Side-chain swaps in a nanobody against a PepSY domain protein

The target was a PepSY domain-containing protein from Pseudomonadota, and the sequence used may be just one domain of it. The site consisted mainly of a helix and a nearby loop.

Target sequence: MKMKYTVITAAAAALIATAGLSAPALATGKMTCDAGPQASWKARAELEAALVTLGWTVKKSKVDGGCYEVYGTTPEGEQVEAYFHPVTLEKLLVSRRGKVLFRKQ

Starting nanobody (VHH): EVQLVESGGGLVQAGGSLRLSCAASGFTFSSYDMYWYRQAPGKQRVVVASISTRGRIFYSNSVKGRFTISRDNAKNTVYLQMNSLKPEDTAVYYCARVEWEGGRLVYHWGQGTQVTVSS

Predicted complex (target, then binder):
């Protein structure tokens, strides 16, 4: 693995201050992708194969907000929600219980 | 130059078995993850299985329990053992070296080998 991961202290604390919203909707609404027509997307199984090969455990994946969202465990053992671009499969956002662990800059 | 050469394809009856081989040259084979893909007529090329340098393995749901990927680093070869074959397994099978580089997947493909499963 040759990618440098940067942990960014995001405005996650500000999101916690919005006590009036449903937690699943906030987690789901944090990442959107403008990835164009689905005919241009790589298959979701290709993302899962790449992640498993890199050492992730994938519990579930789905399309959310126009992105691929993965629930699973990183090679380092963190249980996360992670968002990937469906055309490039680039890692965009990784969070754990609403706290951002990685955001693509 | 990366070269990947698949062999072992052919015509087989449903329920039968085939073993595919992919001979690699032009790179340090033991340092790269290896993949099998397939492409059925009129369909996208899709991942079937992968094996990392450390032996982590992925199978697609359609082949799990029937197919086995393995590698022999001394022979620079990756294998796909295909058991309990079904007509829907009919496809061209491609060996690939696939790596994550600069935030994108980079593919090096073999030429493919045809597998035809008759009912």
């Amino acid at each position: 693995m040759k990618m440098k991961y940067t942990v960014i202290t995001a405005a996650a604390a500000a999101l916690i201050a919005t006590a009036g919203l449903s937690a699943p909707a906030l987690a789901t609404g944090k990442m959107t992708c403008d990835a164009g027509p689905q005919a241009s997307w790589k298959a979701r199984a290709e993302l899962e194969a790449a992640l498993v090969t890199l050492g992730w455990t994938v519990k579930k994946s789905k399309v959310d907000g126009g992105c691929y969202e993965v629930y699973g465990t990183t090679p380092e053992g963190e249980q996360v929600e992670a968002y990937f671009h469906p055309v490039t499969l680039e890692k965009l956002l990784v969070s754990r219980r609403g706290k951002v662990l990685f955001r693509k800059q | 130059e990366v070269q990947l050469v698949e062999s072992g394809g052919g015509l087989v009856q449903a329920g039968g078995s085939l073993r595919l081989s992919c001979a690699a040259s032009g790179f340090t084979f033991s340092s790269y993850d290896m993949y099998w893909y397939r492409q059925a007529p009129g369909k996208q090329r899709v991942v079937v299985a992968s094996i990392s340098t450390r032996g982590r393995i992925f199978y697609s749901n359609s082949v799990k329990g029937r197919f086995t990927i393995s590698r022999d680093n001394a022979k620079n070869t990756v294998y796909l053992q295909m058991n309990s074959l079904k007509p829907e397994d009919t496809a061209v099978y491609y060996c690939a070296r696939v790596e994550w580089e600069g935030g994108r997947l980079v593919y090096h493909w073999g030429q493919g080998t045809q597998v035809t499963v008759s009912s």

All structures and binding effects here were predicted, not measured. Numbering runs sequentially along each chain, with no antibody scheme.

In the starting model, the binder's framework, CDR1 and CDR2 met the target helix around Ala45 to Thr53, while CDR3 touched both the helix and the target's Leu89 in the loop. Each mutant was built on and compared with the best design so far, called the reference. All swaps were in the binder.

Y35V replaced a CDR1 tyrosine that only grazed the target's Ala49, Ala50 and Thr53. This mutant probably bound far less strongly than the starting design. It could not be placed reliably on the target, so the cause was unclear, though a short valine may have left a gap against the helix.

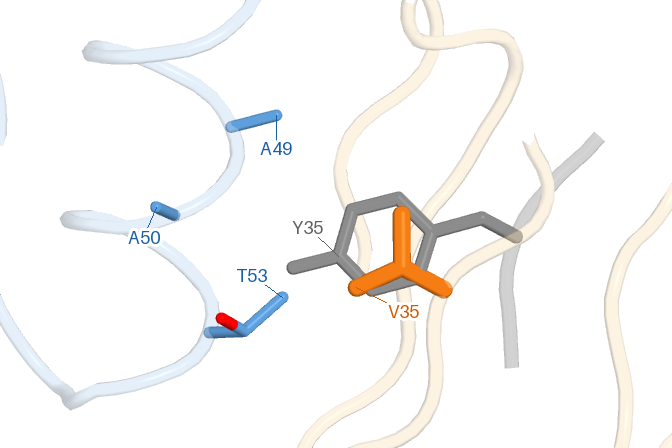
Y35V by target Ala49, Ala50 and Thr53, with the old side chain gray, the new one orange and target residues blue. In every panel, a dashed line is a polar contact in that particular model; the text follows the consensus of the predictions, so the two can differ.

S50Q and F58V came together in CDR2, where Ser50 hydrogen-bonded to target Thr53 and Phe58 lay against target Glu48, Ala49 and Val52. The pair was predicted to bind much less tightly than the reference. No dependable binding geometry emerged. Crowding by glutamine or loss of the aromatic ring could each have been responsible.

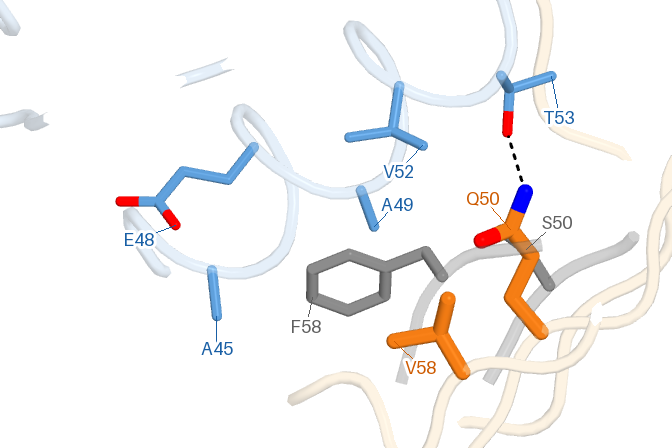
S50Q and F58V near target Glu48, Ala49, Val52 and Thr53.

Y107R changed a CDR3 tyrosine that rested on the target's Lys42 and Glu46 and hydrogen-bonded to the latter. Computed affinity went up, and this became the reference. Arg107 formed a salt bridge with Glu46 and still touched Lys42. The new charge pair apparently outweighed both repulsion from that lysine and the loss of binder Ser50's hydrogen bond to target Thr53.

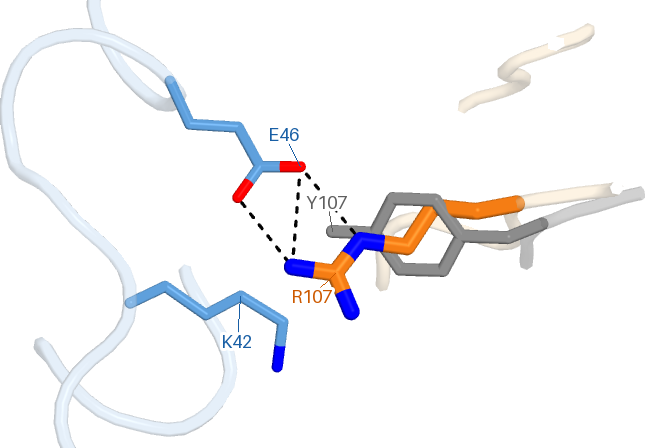
Y107R beside target Lys42 and Glu46.

R56T and F58M altered CDR2 where Arg56 met target Gly55 and Phe58 covered target Ala45, Glu48, Ala49 and Val52. The binder's modelled hold was much weaker, and its position became uncertain. Flexible methionine may have been a poor substitute for a flat ring, but its effect could not be separated from the threonine's.

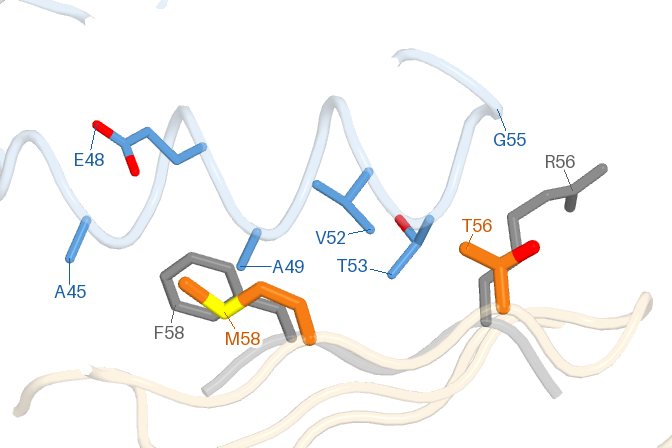
R56T and F58M with target Glu48, Ala49, Val52 and Gly55.

R104P replaced a CDR3 arginine that merely brushed target Thr88. The mutant was predicted to bind more strongly, and the swap was carried forward with Y107R. Pro104 settled against target Glu90, and binder Trp100 gained contact with target Leu51 and Phe84. Binder Ser50 recovered its bond to Thr53, while Tyr35 lost packing and hydrogen bonds to the helix. Proline restricts the backbone, so it may have favored a loop shape that seated the tryptophan better.

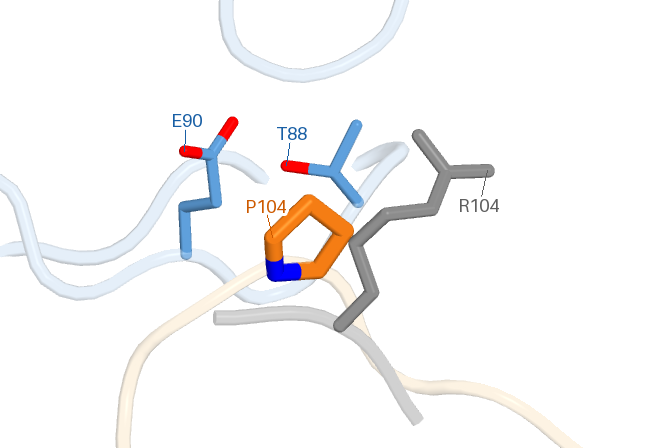
R104P next to target Thr88 and Glu90.

G103R added a side chain to the neighboring glycine, which skimmed the target's Thr88, Leu89 and Glu90. By prediction, this swap alone left binding far looser than in the reference. Arg103 leaned on Thr88, but binder Trp100 lost its contact with target Phe84 and its hydrogen bond to the Leu89 backbone. Binder Tyr35 regained its helix contacts as Ser50 lost its bond. The turn may have needed backbone angles that come easily only to glycine.

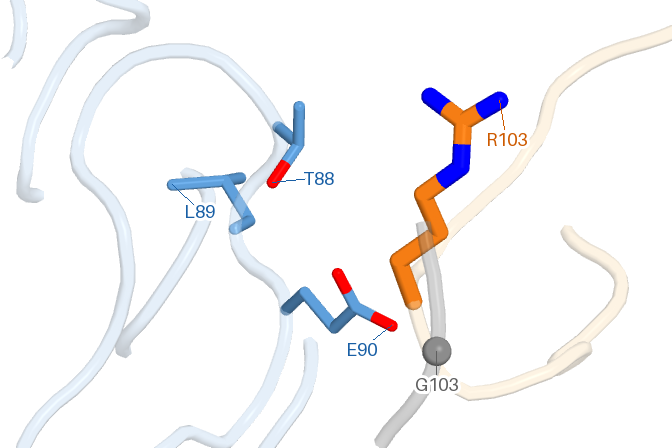
G103R by target Thr88, Leu89 and Glu90.

F58K was paired with L105Y. Phe58 sat on target Glu48, Ala49 and Val52, while Leu105 in CDR3 touched target Glu46 and Leu89 and shared a backbone hydrogen bond with target Thr88. Predicted affinity went down sharply, and no trustworthy complex resulted. A charge on a largely nonpolar patch, or an oversized ring at 105, might have spoiled the fit.

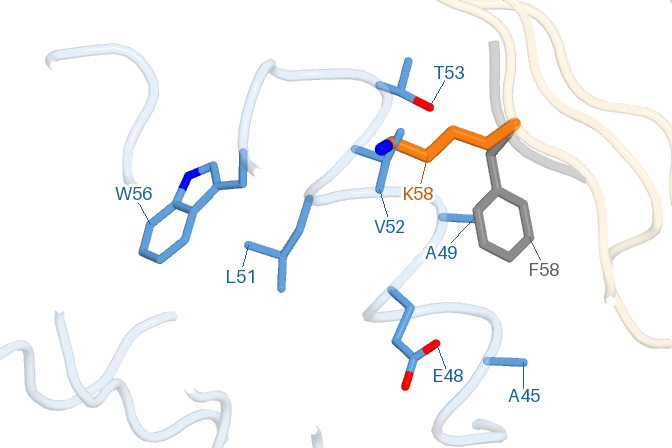
F58K, laid onto the earlier design's pose, near target Glu48, Ala49 and Val52.

F58G removed the side chain covering the target's Glu48, Ala49 and Val52, with nothing else changed. The computed hold on the target was far weaker, with no settled placement. This isolated position 58 and suggested that its packing against the helix mattered, although glycine could also have loosened the local backbone.

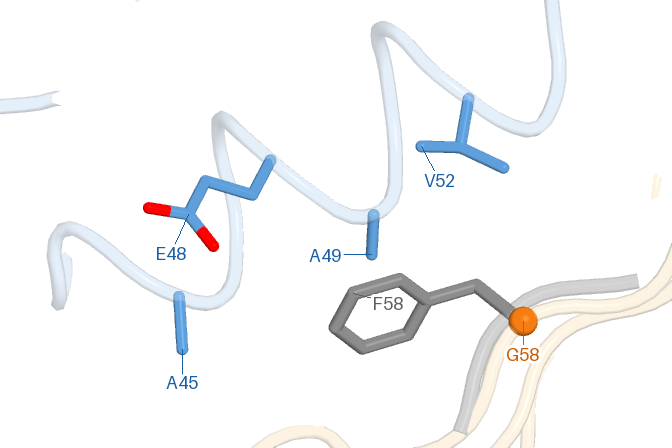
F58G, overlaid on the earlier pose, with target Ala45, Glu48, Ala49 and Val52.

F58M and L105K exchanged that same ring and the leucine lying on target Glu46 and Leu89. The mutant probably bound much less strongly. Its modelled arrangement was too uncertain to give contacts. Lysine next to Leu89 would plausibly have been costly to shield from water, but neither swap was tested singly.

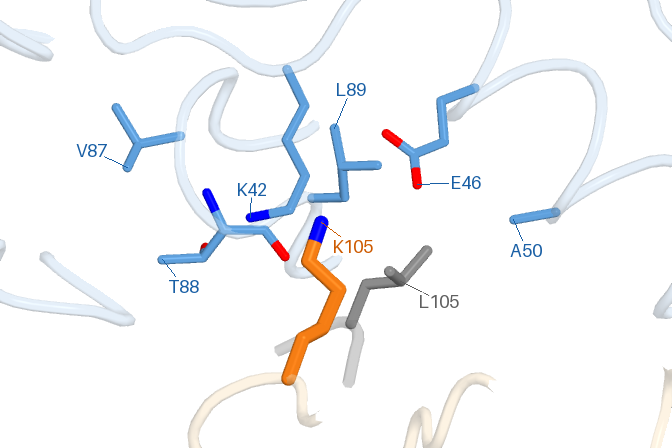
L105K, superimposed on the earlier pose, near target Glu46, Thr88 and Leu89.

D33G stripped the side chain from a CDR1 aspartate resting against target Thr53. Taken alone, it was expected to bind far less tightly than the reference. Gly33 hardly reached Thr53, and the binder shifted. Its Ser50 switched from Thr53 to the target's Ala49 backbone, Trp100 lost its bond to target Leu89, and Pro104 left target Glu90. Asp33 may therefore have helped position the whole binder.

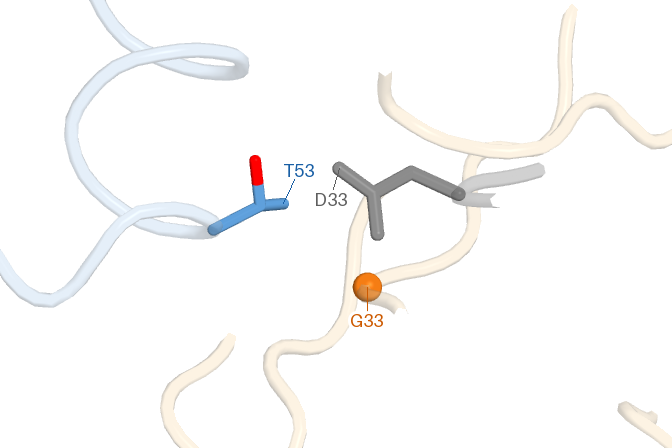
D33G beside target Thr53.

Y35Q and G102E changed the tyrosine lightly touching target Ala49, Ala50 and Thr53, and a CDR3 glycine whose backbone hydrogen-bonded to that of target Lys91. Under these swaps, modelled affinity fell steeply. No reliable pose was found. Glutamate near a lysine might look attractive, but it could have distorted the turn, and losing Tyr35 may have been enough by itself.

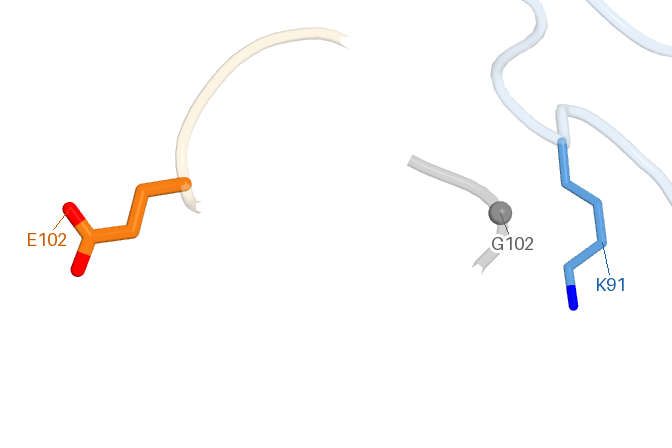
G102E, laid onto the earlier pose, next to target Lys91.

D33N and P104S replaced the aspartate on target Thr53 and the proline on target Glu90. The predicted hold was much weaker. Asn33 still met Thr53, but Ser104 found no consistent partner, and the hydrogen bonds from binder Trp100 and Gly102 to the target loop disappeared. That hinted at a slacker CDR3, without ruling out a cost from removing the charge at 33.

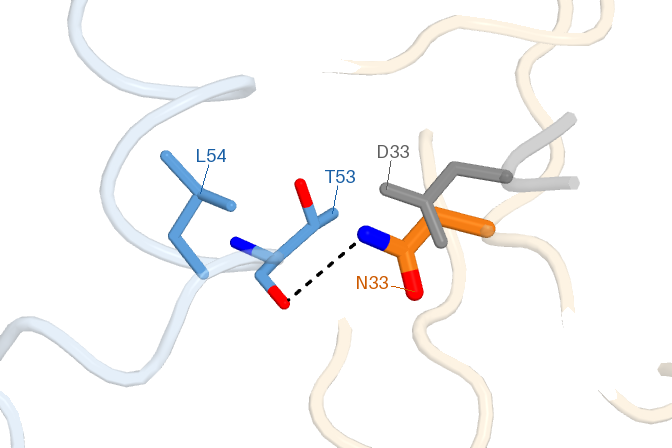
D33N by target Thr53 and Leu54.

S52K put a lysine in place of the CDR2 serine tucked against target Thr53. The mutant was computed to bind far less strongly and had no well-defined position on the target. There was presumably too little room for a long, charged side chain so close to the helix.

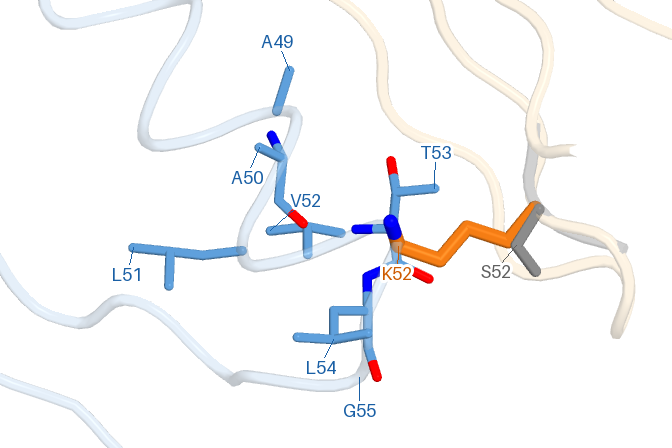
S52K, overlaid on the earlier pose, along target Ala49 through Gly55.

R56K and R107L replaced two arginines. Arg56 touched target Gly55 and hydrogen-bonded to the Thr53 backbone, while Arg107 lay by target Lys42 and formed the salt bridge with Glu46. Together, the swaps gave much looser predicted binding than the reference. Lys56 only grazed target Val52, and Leu107 scarcely reached Glu46. Polar contacts vanished at both positions, so either could have contributed.

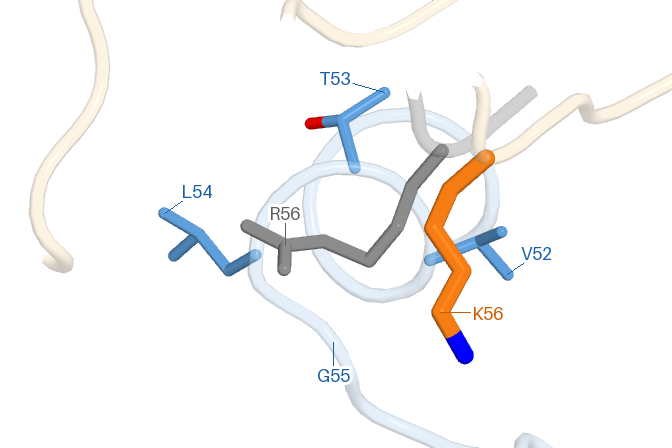
R56K near target Val52, Thr53, Leu54 and Gly55.

L105V shortened the leucine that contacted target Glu46 and Leu89 and paired its backbone with target Thr88. Expected affinity dropped a long way. Val105 kept no stable contact, and binder Trp100 lost target Leu51 and its bond to Leu89. New helix contacts from binder Tyr35 and Arg56 did not compensate. Being hydrophobic was apparently not enough here, perhaps because valine lacks leucine's reach and branches closer to the backbone.

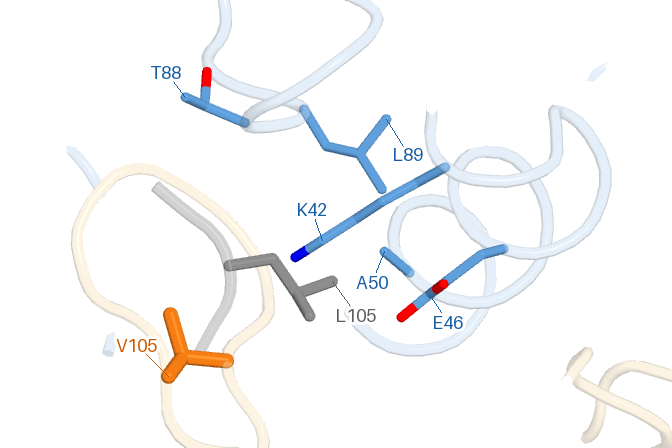
L105V with target Glu46, Thr88 and Leu89.

Y35I returned to the tyrosine in glancing contact with target Ala49, Ala50 and Thr53. The binder's modelled hold was far weaker, and no convincing complex formed. As with valine, the sparse contacts did not explain so large a loss. The ring may have filled space or supported the binder's own loops.

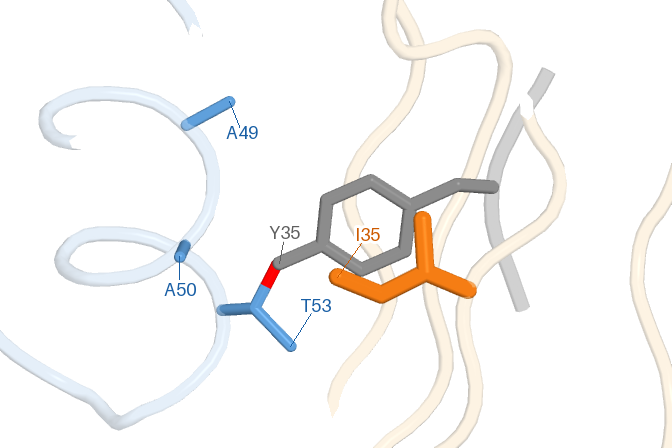
Y35I by target Ala49, Ala50 and Thr53.

S52G and F58Y changed the serine against target Thr53 and the ring over target Glu48, Ala49 and Val52. This mutant was predicted to bind more strongly, and both swaps joined the reference. Tyr58 kept the same partners, while Gly52 made only faint contact with Thr53. Binder Arg56 now rested on Thr53, and Tyr35 hydrogen-bonded to the target's Ala50 backbone. Glycine may have let its neighbors settle while tyrosine preserved the aromatic face, but neither could be credited separately.

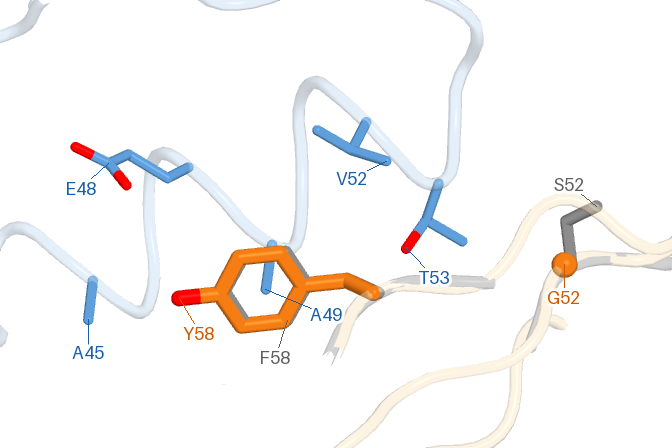
S52G and F58Y near target Glu48, Ala49, Val52 and Thr53.

R107Y restored the original tyrosine where arginine touched target Lys42 and paired with Glu46. On its own, the reversal was computed to bind less tightly than the reference. Tyr107 hydrogen-bonded to Glu46, and binder Leu105 picked up Lys42 but lost its backbone bond to target Thr88. Binder Tyr35 also lost its bond to Ala50. The comparison again suggested that a salt bridge served better than a neutral hydrogen bond.

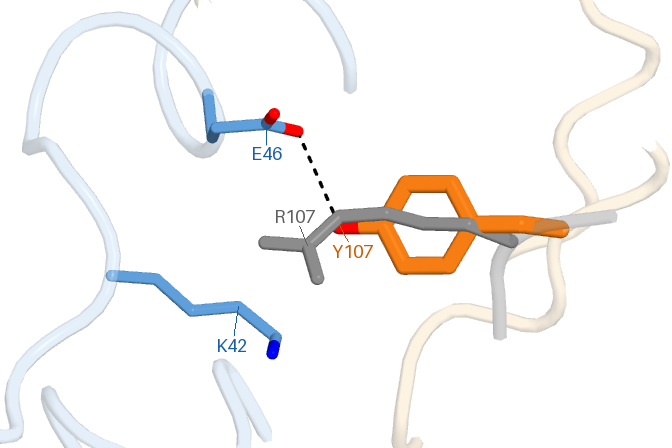
R107Y beside target Lys42 and Glu46.

P104R put the starting arginine back in place of the proline lying on target Glu90. Predicted affinity went down greatly. Arg104 contacted target Thr88, while binder Trp100 lost target Leu51, Phe84 and its bond to the Leu89 backbone. This mirrored the forward swap and supported the idea that proline helped position the tryptophan.

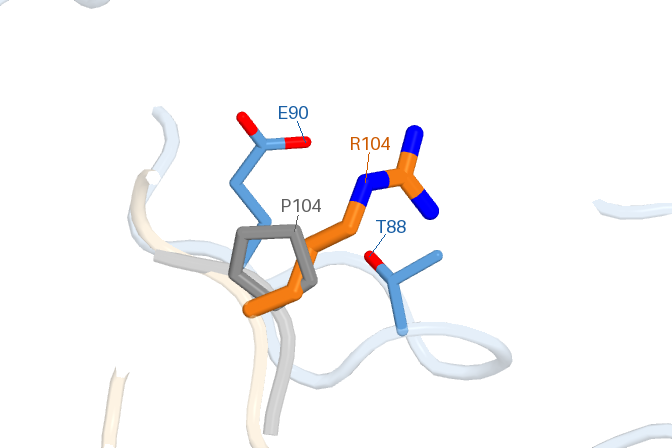
P104R next to target Thr88 and Glu90.

The best design overall carried S52G, F58Y, R104P and Y107R. It had a confidently modelled interface and was predicted to bind far better than the starting nanobody.

Final sequence: EVQLVESGGGLVQAGGSLRLSCAASGFTFSSYDMYWYRQAPGKQRVVVASIGTRGRIYYSNSVKGRFTISRDNAKNTVYLQMNSLKPEDTAVYYCARVEWEGGPLVRHWGQGTQVTVSS

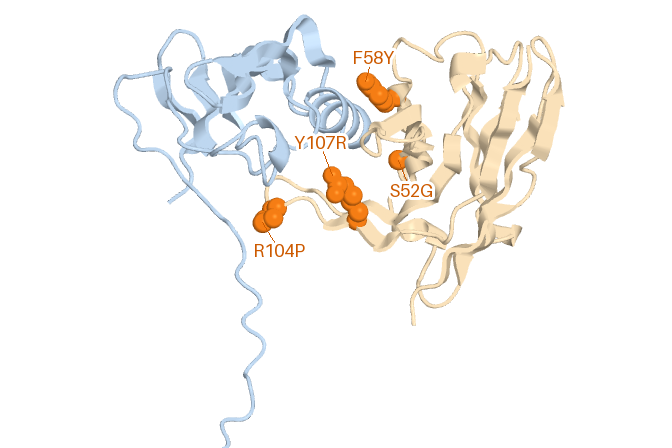
The final complex, with the target pale blue, the binder pale orange and side chains that differ from the start as orange spheres.

Along the target helix, the predictions favored aromatic rings combined with small residues. The binder did best with an aromatic at 58 over target Glu48, Ala49 and Val52, and with tyrosine at 35, however light its contacts looked. Around target Thr53, the preferred set was Asp33, Ser50, a very small residue at 52 and Arg56, though 50 and 56 were only changed in pairs. Target Glu46 was best met by arginine at 107, even with Lys42 nearby. The binder's framework residues Tyr37 and Val47 also touched the helix but were never varied.

At the target loop, the predictions favored a particular CDR3 shape: glycines at 102 and 103, proline at 104 and leucine at 105, with backbone hydrogen bonds to target Lys91 and Thr88. That arrangement appeared to seat binder Trp100, itself never swapped, against target Ala50, Leu51, Leu54 and Phe84. The changes to avoid, by these predictions, were smaller residues at 33, 35 or 105, a nonaromatic residue at 58, a long side chain at 52 or 103, and loss of Pro104 or Arg107.